Designing a minibinder for a TIGR00266 family protein

Our target was a TIGR00266 family protein, with this sequence: MVDYEIQGTDVQYLRAVLGSGESVYVEPGHLIYKDRQSRLDVRAGGLKGMISHMLGGSAVFLLKVDGPGEVASAGFLPGKIHRIDLRGGGIIAEFNAFLCMDSGIQYSTKFAGIWQGLLGGEGLFLEHFSGTGSIFLHGHGQVIERDLGAGDEISVELSHVLAFDDTVQYNVERIGGLRTMILGGLEGEGLFFAHMRGPGRVWIHSISLFQLAAKLMVRQ

The minibinder started out as: SNPDGSEEVYFPFAGMRFLLIKDKDGNVTVYKHHFDGSLSLVLKRHEDDDMTVLEFMEILARQ

Computed backbone of the complex, before any changes:
Amino acid sequence: MVDYEIQGTDVQYLRAVLGSGESVYVEPGHLIYKDRQSRLDVRAGGLKGMISHMLGGSAVFLLKVDGPGEVASAGFLPGKIHRIDLRGGGIIAEFNAFLCMDSGIQYSTKFAGIWQGLLGGEGLFLEHFSGTGSIFLHGHGQVIERDLGAGDEISVELSHVLAFDDTVQYNVERIGGLRTMILGGLEGEGLFFAHMRGPGRVWIHSISLFQLAAKLMVRQ
Amino acid sequence: SNPDGSEEVYFPFAGMRFLLIKDKDGNVTVYKHHFDGSLSLVLKRHEDDDMTVLEFMEILARQ
Repeated sequence: MVDYEIQGTDVQYLRAVLGSGESVYVEPGHLIYKDRQSRLDVRAGGLKGMISHMLGGSAVFLLKVDGPGEVASAGFLPGKIHRIDLRGGGIIAEFNAFLCMDSGIQYSTKFAGIWQGLLGGEGLFLEHFSGTGSIFLHGHGQVIERDLGAGDEISVELSHVLAFDDTVQYNVERIGGLRTMILGGLEGEGLFFAHMRGPGRVWIHSISLFQLAAKLMVRQ
Repeated sequence: SNPDGSEEVYFPFAGMRFLLIKDKDGNVTVYKHHFDGSLSLVLKRHEDDDMTVLEFMEILARQ
């Protein structure tokens, strides 16, 4: 079993210690370091084989790290790492959330969706993870968890959605016009709310990467 | 799969979103999928073309 340790308080990174025969998948570009003896396994082969794997839902572009040795990873911005343990169930996560997972967890692009018409276009990318093991997500700011009972509902501003159990039902509403401005939305963009209904868990960023990026690009 | 025999997949890479479409003849088109919903062409290839996974990833990374 891989030994995981989340380091830090408000600006965190993940440390994984692998034994011989153990492996993890890590998001490319988020690897900080590995012990030299730990092996990076990038799939060999040509375009045809890669496409076949992708169309079948395989995690072609994730870095597989084989033990023994230590591996560290972190998200792009200050934030917290949230561990989710799956026991044969599944979660749906926004595409920037994934950091690291046990090699027994399956990534499925057939459940990866785009909430159409969101955020001025195709909206957020979603990814589906399922199986048994630990998955680690990176949330910006704090990670808020709500455990919804059957029939319980919460409305989350869409760009703050981090992940949710695949048992959670949802629909998306676009808010426009003056109501957008009153609710603190960007001029002309509109706001989107995910109305989520249990049973299941919902994870929320306290900071939206999308809103932060939009404000940093404010005209001078 | 689509009725015309094409297959498609959305996939993330390096914080970006991409769409890959393979038609029934093995022609492959990849688009970058922008937040505003627009698509910009990344590459067109045939699946039998001599390109490695690393070369493909390098092209995506430049987007």

All structures and binding effects here were computed rather than measured, and they could be mistaken.

The first candidate carried three binder swaps, F13Y, F18V and L60I. On strand 1, F13 rested against target F61, which L60 in the helix only grazed; F18 on strand 2 had no steady partner. The trio was expected to weaken binding. No reliable bound structure emerged to show why, and the starting design remained our baseline.

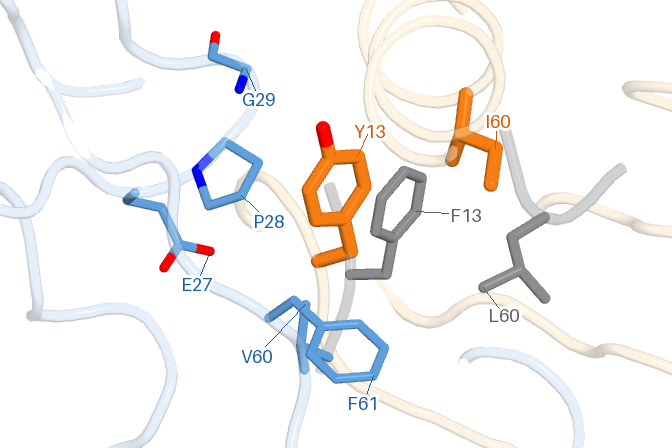
F13Y and L60I near target P28 and F61, with old side chains gray, new ones orange and target residues blue. In every panel, a dashed line is a polar contact in that particular model; the discussion ignores those that don't recur across predictions.

Next came F35W, in a loop that brushed target G121, E122 and G123. What it did, basically, was leave predicted binding about as it was. The tryptophan reached target F210 while binder L54 lost target V42, perhaps an even trade. We kept the baseline.

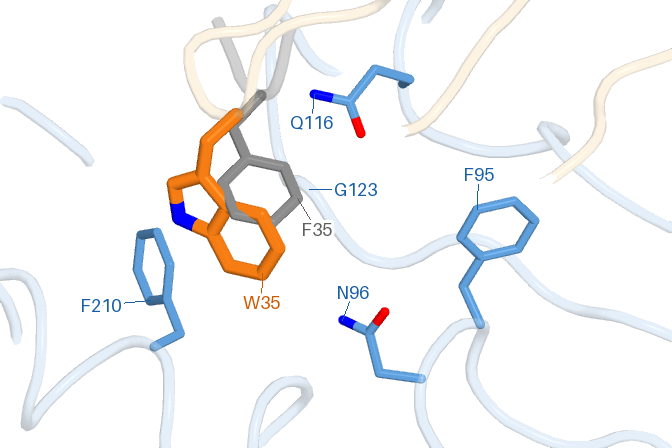
F35W with target F95, G123 and F210.

Then we had P12M, K22S and E47L. P12 on strand 1 touched target F95 and E127, K22 on strand 2 met target L55, and loop residue E47 shared a backbone hydrogen bond with target K48. This sequence was predicted to bind more loosely. Its placement was uncertain, and no single swap could be blamed.

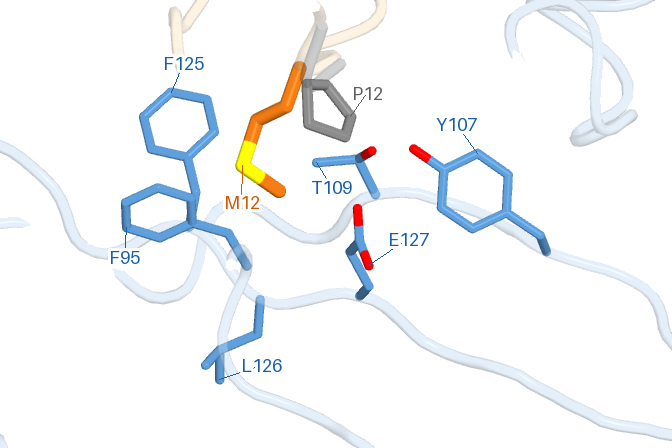
P12M among target F95, F125 and E127.

Another candidate combined V9I, P12R and T52L. Along strand 1 from the proline, V9 lay against target M54, L55 and T109, while loop residue T52 skimmed target G45 and G46. Checked in silico, it looked like a downgrade, with no dependable fit. Arginine may have been too bulky for the proline's spot.

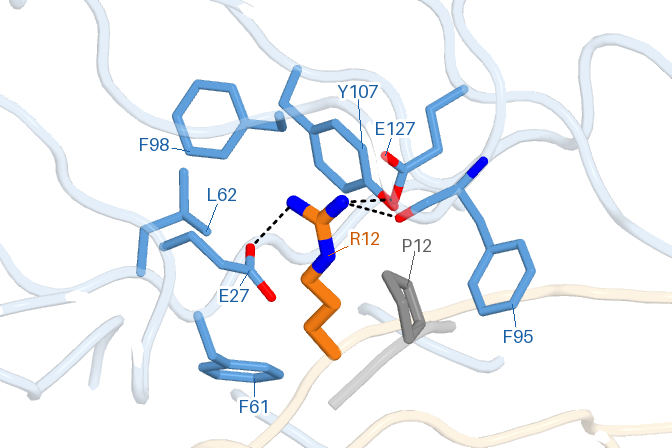
P12R with target F95, Y107 and E127.

E7N, V53I and F56R followed. E7 on strand 1 touched target L55. In the helix, V53 met target G45 and M50, and F56 covered target L47, M50 and F61. These swaps were expected to weaken binding. The complex was unresolved, but a charge plausibly suited that greasy patch poorly.

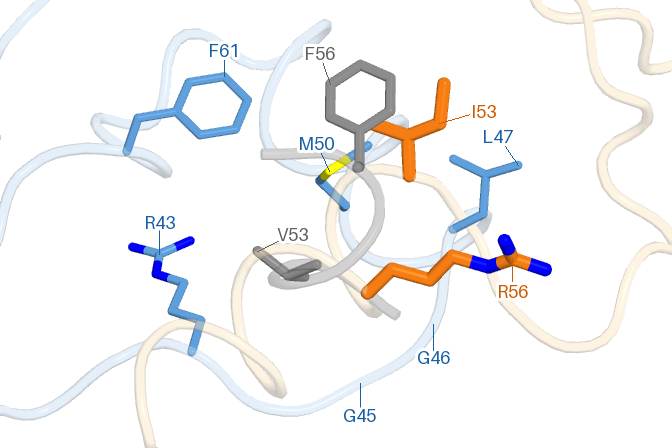
V53I and F56R, overlaid on the earlier pose, near target L47, M50 and F61.

With F11K, G15S and D48Q, we changed a strand 1 ring lying on target M54 and F61, a loop glycine near target F95 and N96, and a loop aspartate salt-bridged to target K48. Basically, this reduced predicted binding. No trustworthy structure resulted; losing either the ring or the charge pair could have hurt.

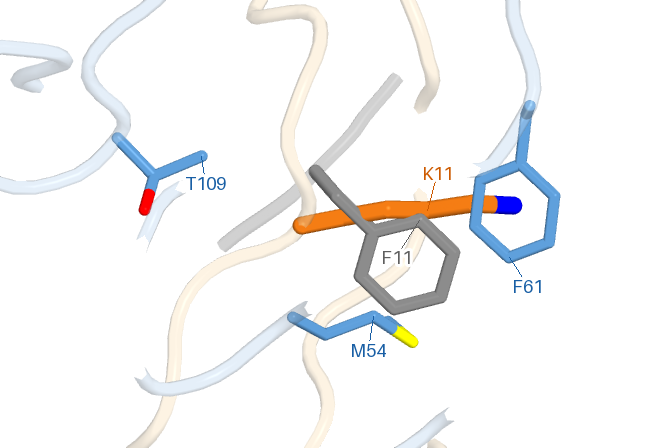
F11K, overlaid on the earlier pose, beside target M54, F61 and T109.

On strand 4, R45W replaced an arginine that leaned on target L47. The sequence containing it was predicted to bind far more tightly. Tryptophan touched both L47 and I51 on the target, and the binder shifted, bringing its F13 and A14 against target G29 while giving up the backbone bond to target K48. A broad ring probably suited those nonpolar helix residues better than a charged chain. This became the baseline.

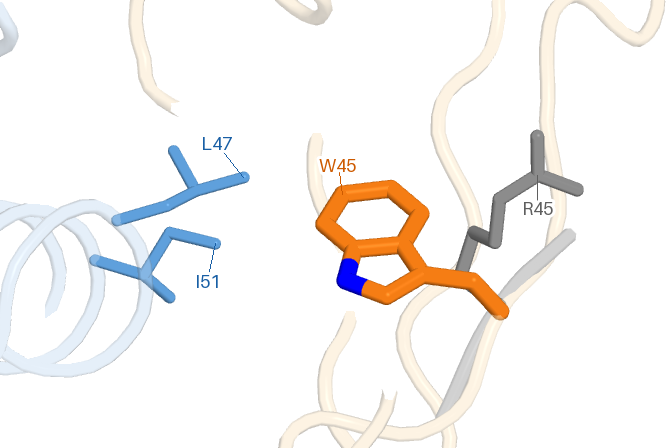
R45W beside target L47 and I51, with the old binder overlaid on the new pose.

P12S alone then changed the proline resting on target F95. In silico, it looked like a large downgrade. Serine still touched F95, though binder F35 lost target L209. The contacts explained little; perhaps proline's rigid, nonpolar ring held the strand in a useful shape.

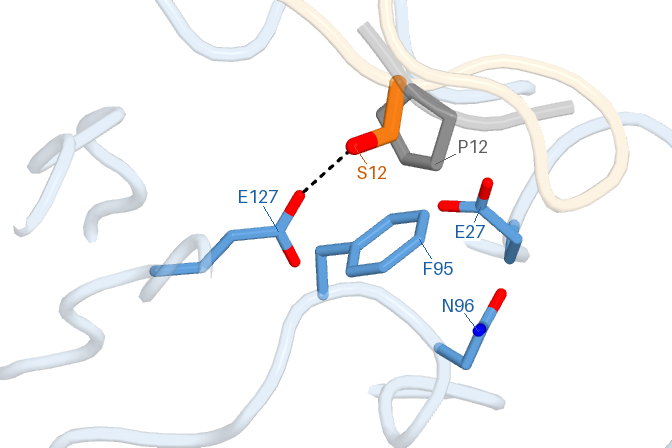
P12S near target F95 and E127.

Next were F35Y, E47D and F56Y. In this baseline, F35 nestled against target L209, F210, A213 and M217, E47 touched target K48, and F56 met target L47 and F61. The set was expected to weaken binding greatly. It gave no convincing complex, possibly because both added hydroxyls faced nonpolar surfaces.

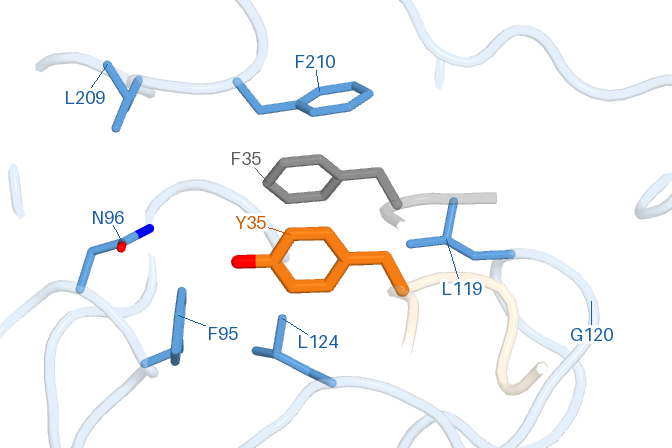
F35Y with target L119, L209 and F210.

H33Q, F35N and G37D changed that same loop ring and its flanks, where H33 on strand 3 touched target E122 and G37 on strand 4 bonded to the backbone of target G120. What they did was sharply reduce predicted binding. The binder could not be placed reliably. Losing the ring, or adding an acid near target E122, might have been responsible.

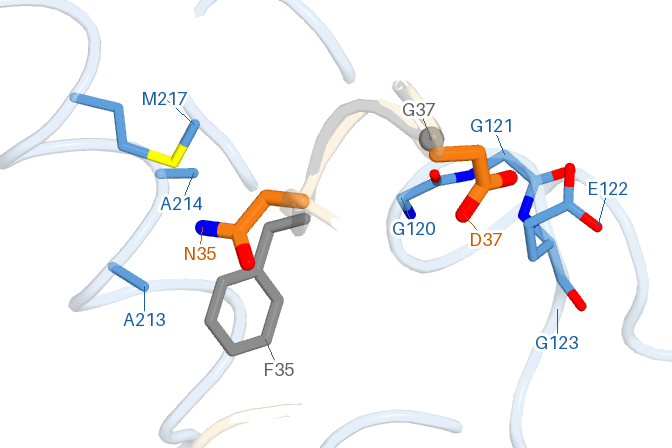
F35N and G37D, overlaid on the earlier pose, near target G120, E122 and M217.

Then came Y10R, A14G and F56W. Y10 on strand 1 lay on target F125, loop residue A14 on target G29, and F56 on target L47 and F61. This sequence bound more tightly in the prediction and became the baseline. R10 kept target F125, G14's backbone hydrogen-bonded to target E27, and W56 added target M54. Wider nonpolar coverage may have helped, though the credit could not be divided.

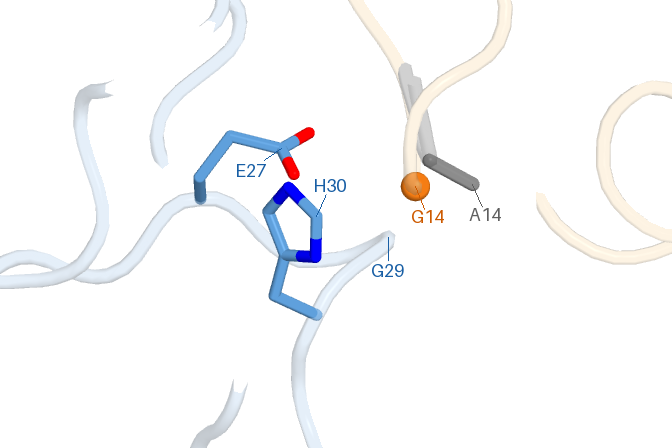
A14G beside target E27, G29 and H30.

G14A by itself put alanine back in place of the glycine bonded to target E27. Checked computationally, it looked like a major downgrade. The bond survived, but binder V9, F13 and F35 lost target A59, G29 and L209, respectively. In this setting, the added methyl may have nudged the binder's seating.

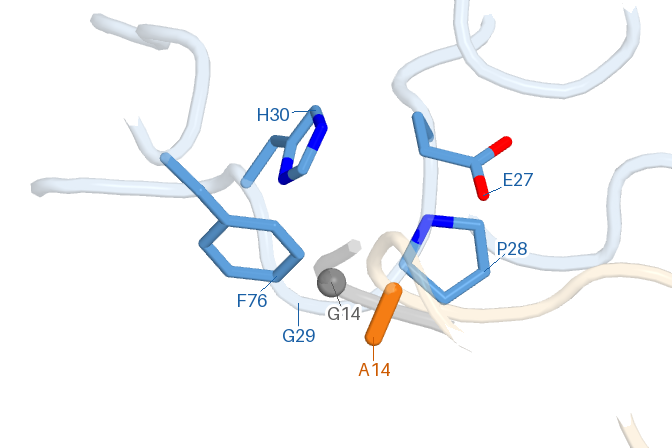
G14A with target E27, P28 and G29.

E7M, L20F and M57L came together. E7 touched target L55, L20 on strand 2 met target I51 and L55, and M57 in the helix reached target P28, F61 and L63. They were expected to weaken binding considerably. No clear arrangement emerged, but all the replacements were nonpolar, suggesting that shape mattered too.

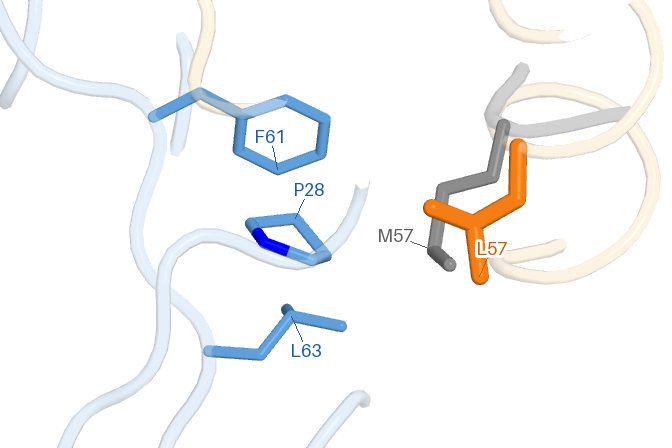
M57L, overlaid on the earlier pose, near target P28, F61 and L63.

We moved to K22Y, V53D and L60M. K22 touched target L55, L60 touched target F61, and V53 sat among target V42, G46, L47, M50 and F61. Basically, these swaps cut predicted binding steeply. Without a credible structure, burying aspartate's charge was only the likeliest suspect.

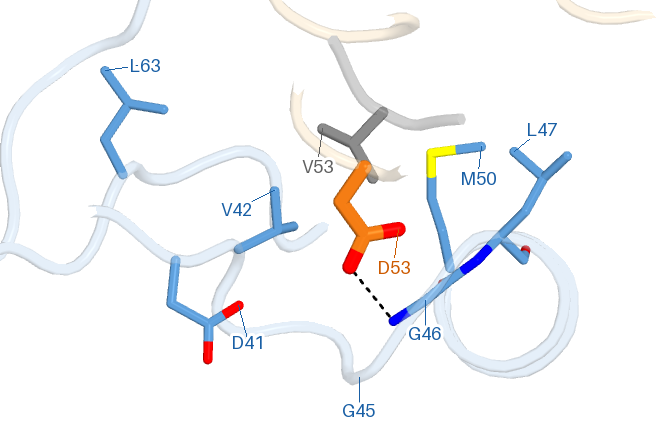
V53D among target V42, L47 and M50.

M57R alone replaced the methionine against target P28, F61 and L63. This sequence was modelled to bind far more loosely. Arginine hydrogen-bonded to the target's F61 backbone but lost L63, and the binder shifted, parting its P12 from target F95. The new bond apparently could not pay for a charge in nonpolar surroundings.

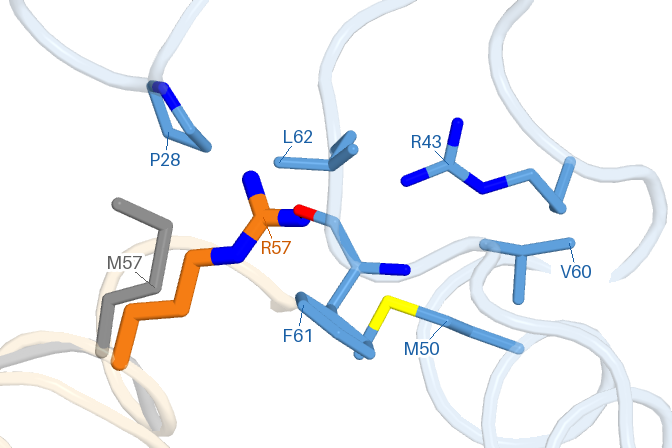
M57R near target P28 and F61, with the old binder overlaid on the new pose.

R10Y, W45K and W56F changed the arginine on target F125 and the two tryptophans that together covered target L47, I51, M54 and F61. In silico, this looked like a big downgrade. Y10 gained target T109 and A112, but K45 lost target I51, and F56 traded target L47 and M54 for M50. Given the earlier R45W result, removing that ring probably contributed.

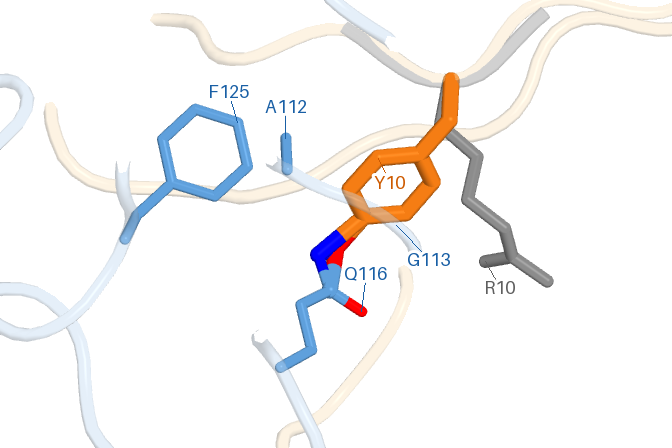
R10Y near target A112 and F125, with the old binder overlaid on the new pose.

Next we had G14A, D36F and W56V. G14 bonded to target E27, loop residue D36 touched target M217, and W56 lay on target L47, M54 and F61. The combination was expected to improve binding, and it became the baseline. A14 kept its bond and added one to the backbone of target P28, F36 covered target A214 and M217, and V56 retained target L47 and F61. Phenylalanine plausibly suited that nonpolar helix better than aspartate. Since G14A alone had hurt, its effect seemed to depend on its companions; perhaps the smaller valine let the binder settle.

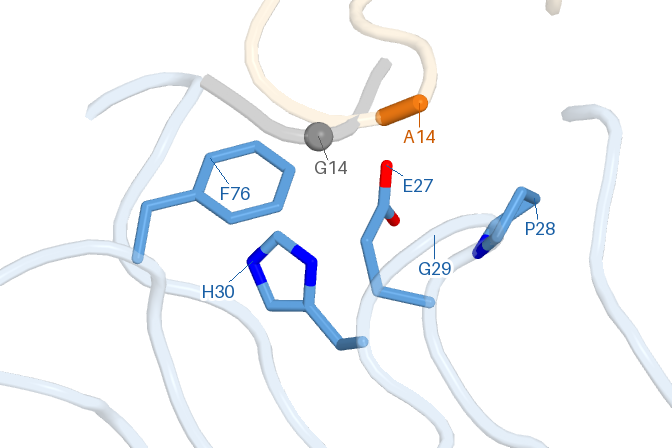
G14A beside target E27, P28 and H30.

L20F, K22L and D48E altered two strand 2 residues resting on target L55, plus the salt bridge to target K48. What they did was greatly reduce predicted binding, leaving no reliable complex. Both candidates containing L20F fared badly, hinting at crowding, though that swap was never tried alone.

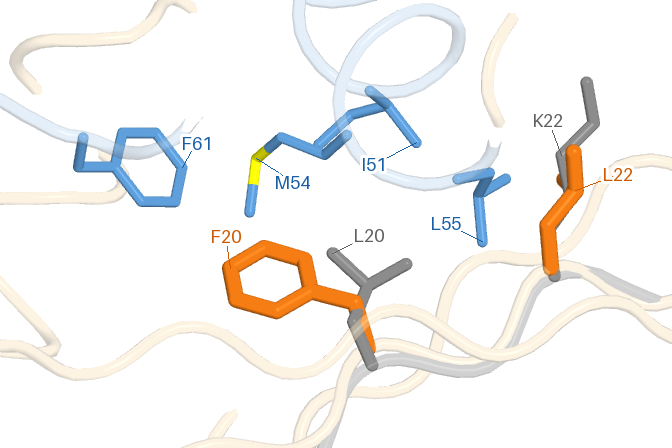
L20F and K22L, overlaid on the earlier pose, near target I51, M54 and L55.

The best design overall carried Y10R, D36F, R45W and F56V, and had a confidently modelled interface and far better predicted binding than the start: SNPDGSEEVRFPFAGMRFLLIKDKDGNVTVYKHHFFGSLSLVLKWHEDDDMTVLEVMEILARQ

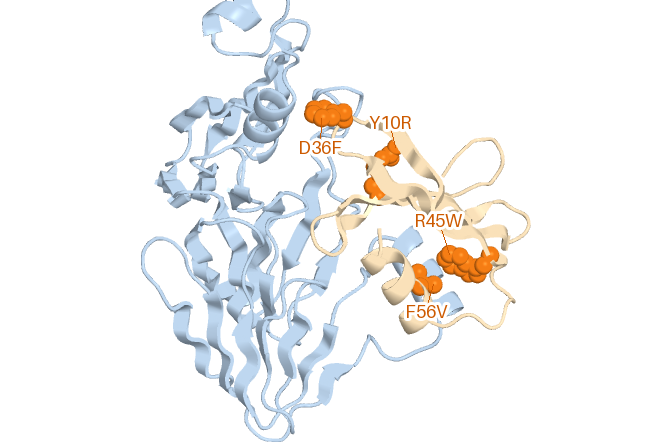
The whole final complex, with the target pale blue, the binder pale orange and side chains that differ from the start as orange spheres.

So what did this target want? The predictions favored nonpolar cover for its L47, I51, M54, L55 and F61. The clearest gain came from tryptophan at binder position 45, alongside V9, F11, F13, L20, V53 and M57, with position 56 nonpolar but variable in size. They also favored designs with phenylalanines at binder positions 35 and 36 against the target helix spanning L209 to M217, proline at 12 against target F95, and a small residue at 14, matched to the other swaps, bonding to target E27. Binder D48 kept its salt bridge to target K48.

The predictions argued against replacing binder P12 or putting arginine at 57 and, less certainly because those swaps came in groups, against charges at 11, 45, 53 or 56, polar groups at 35 and extra bulk at 20.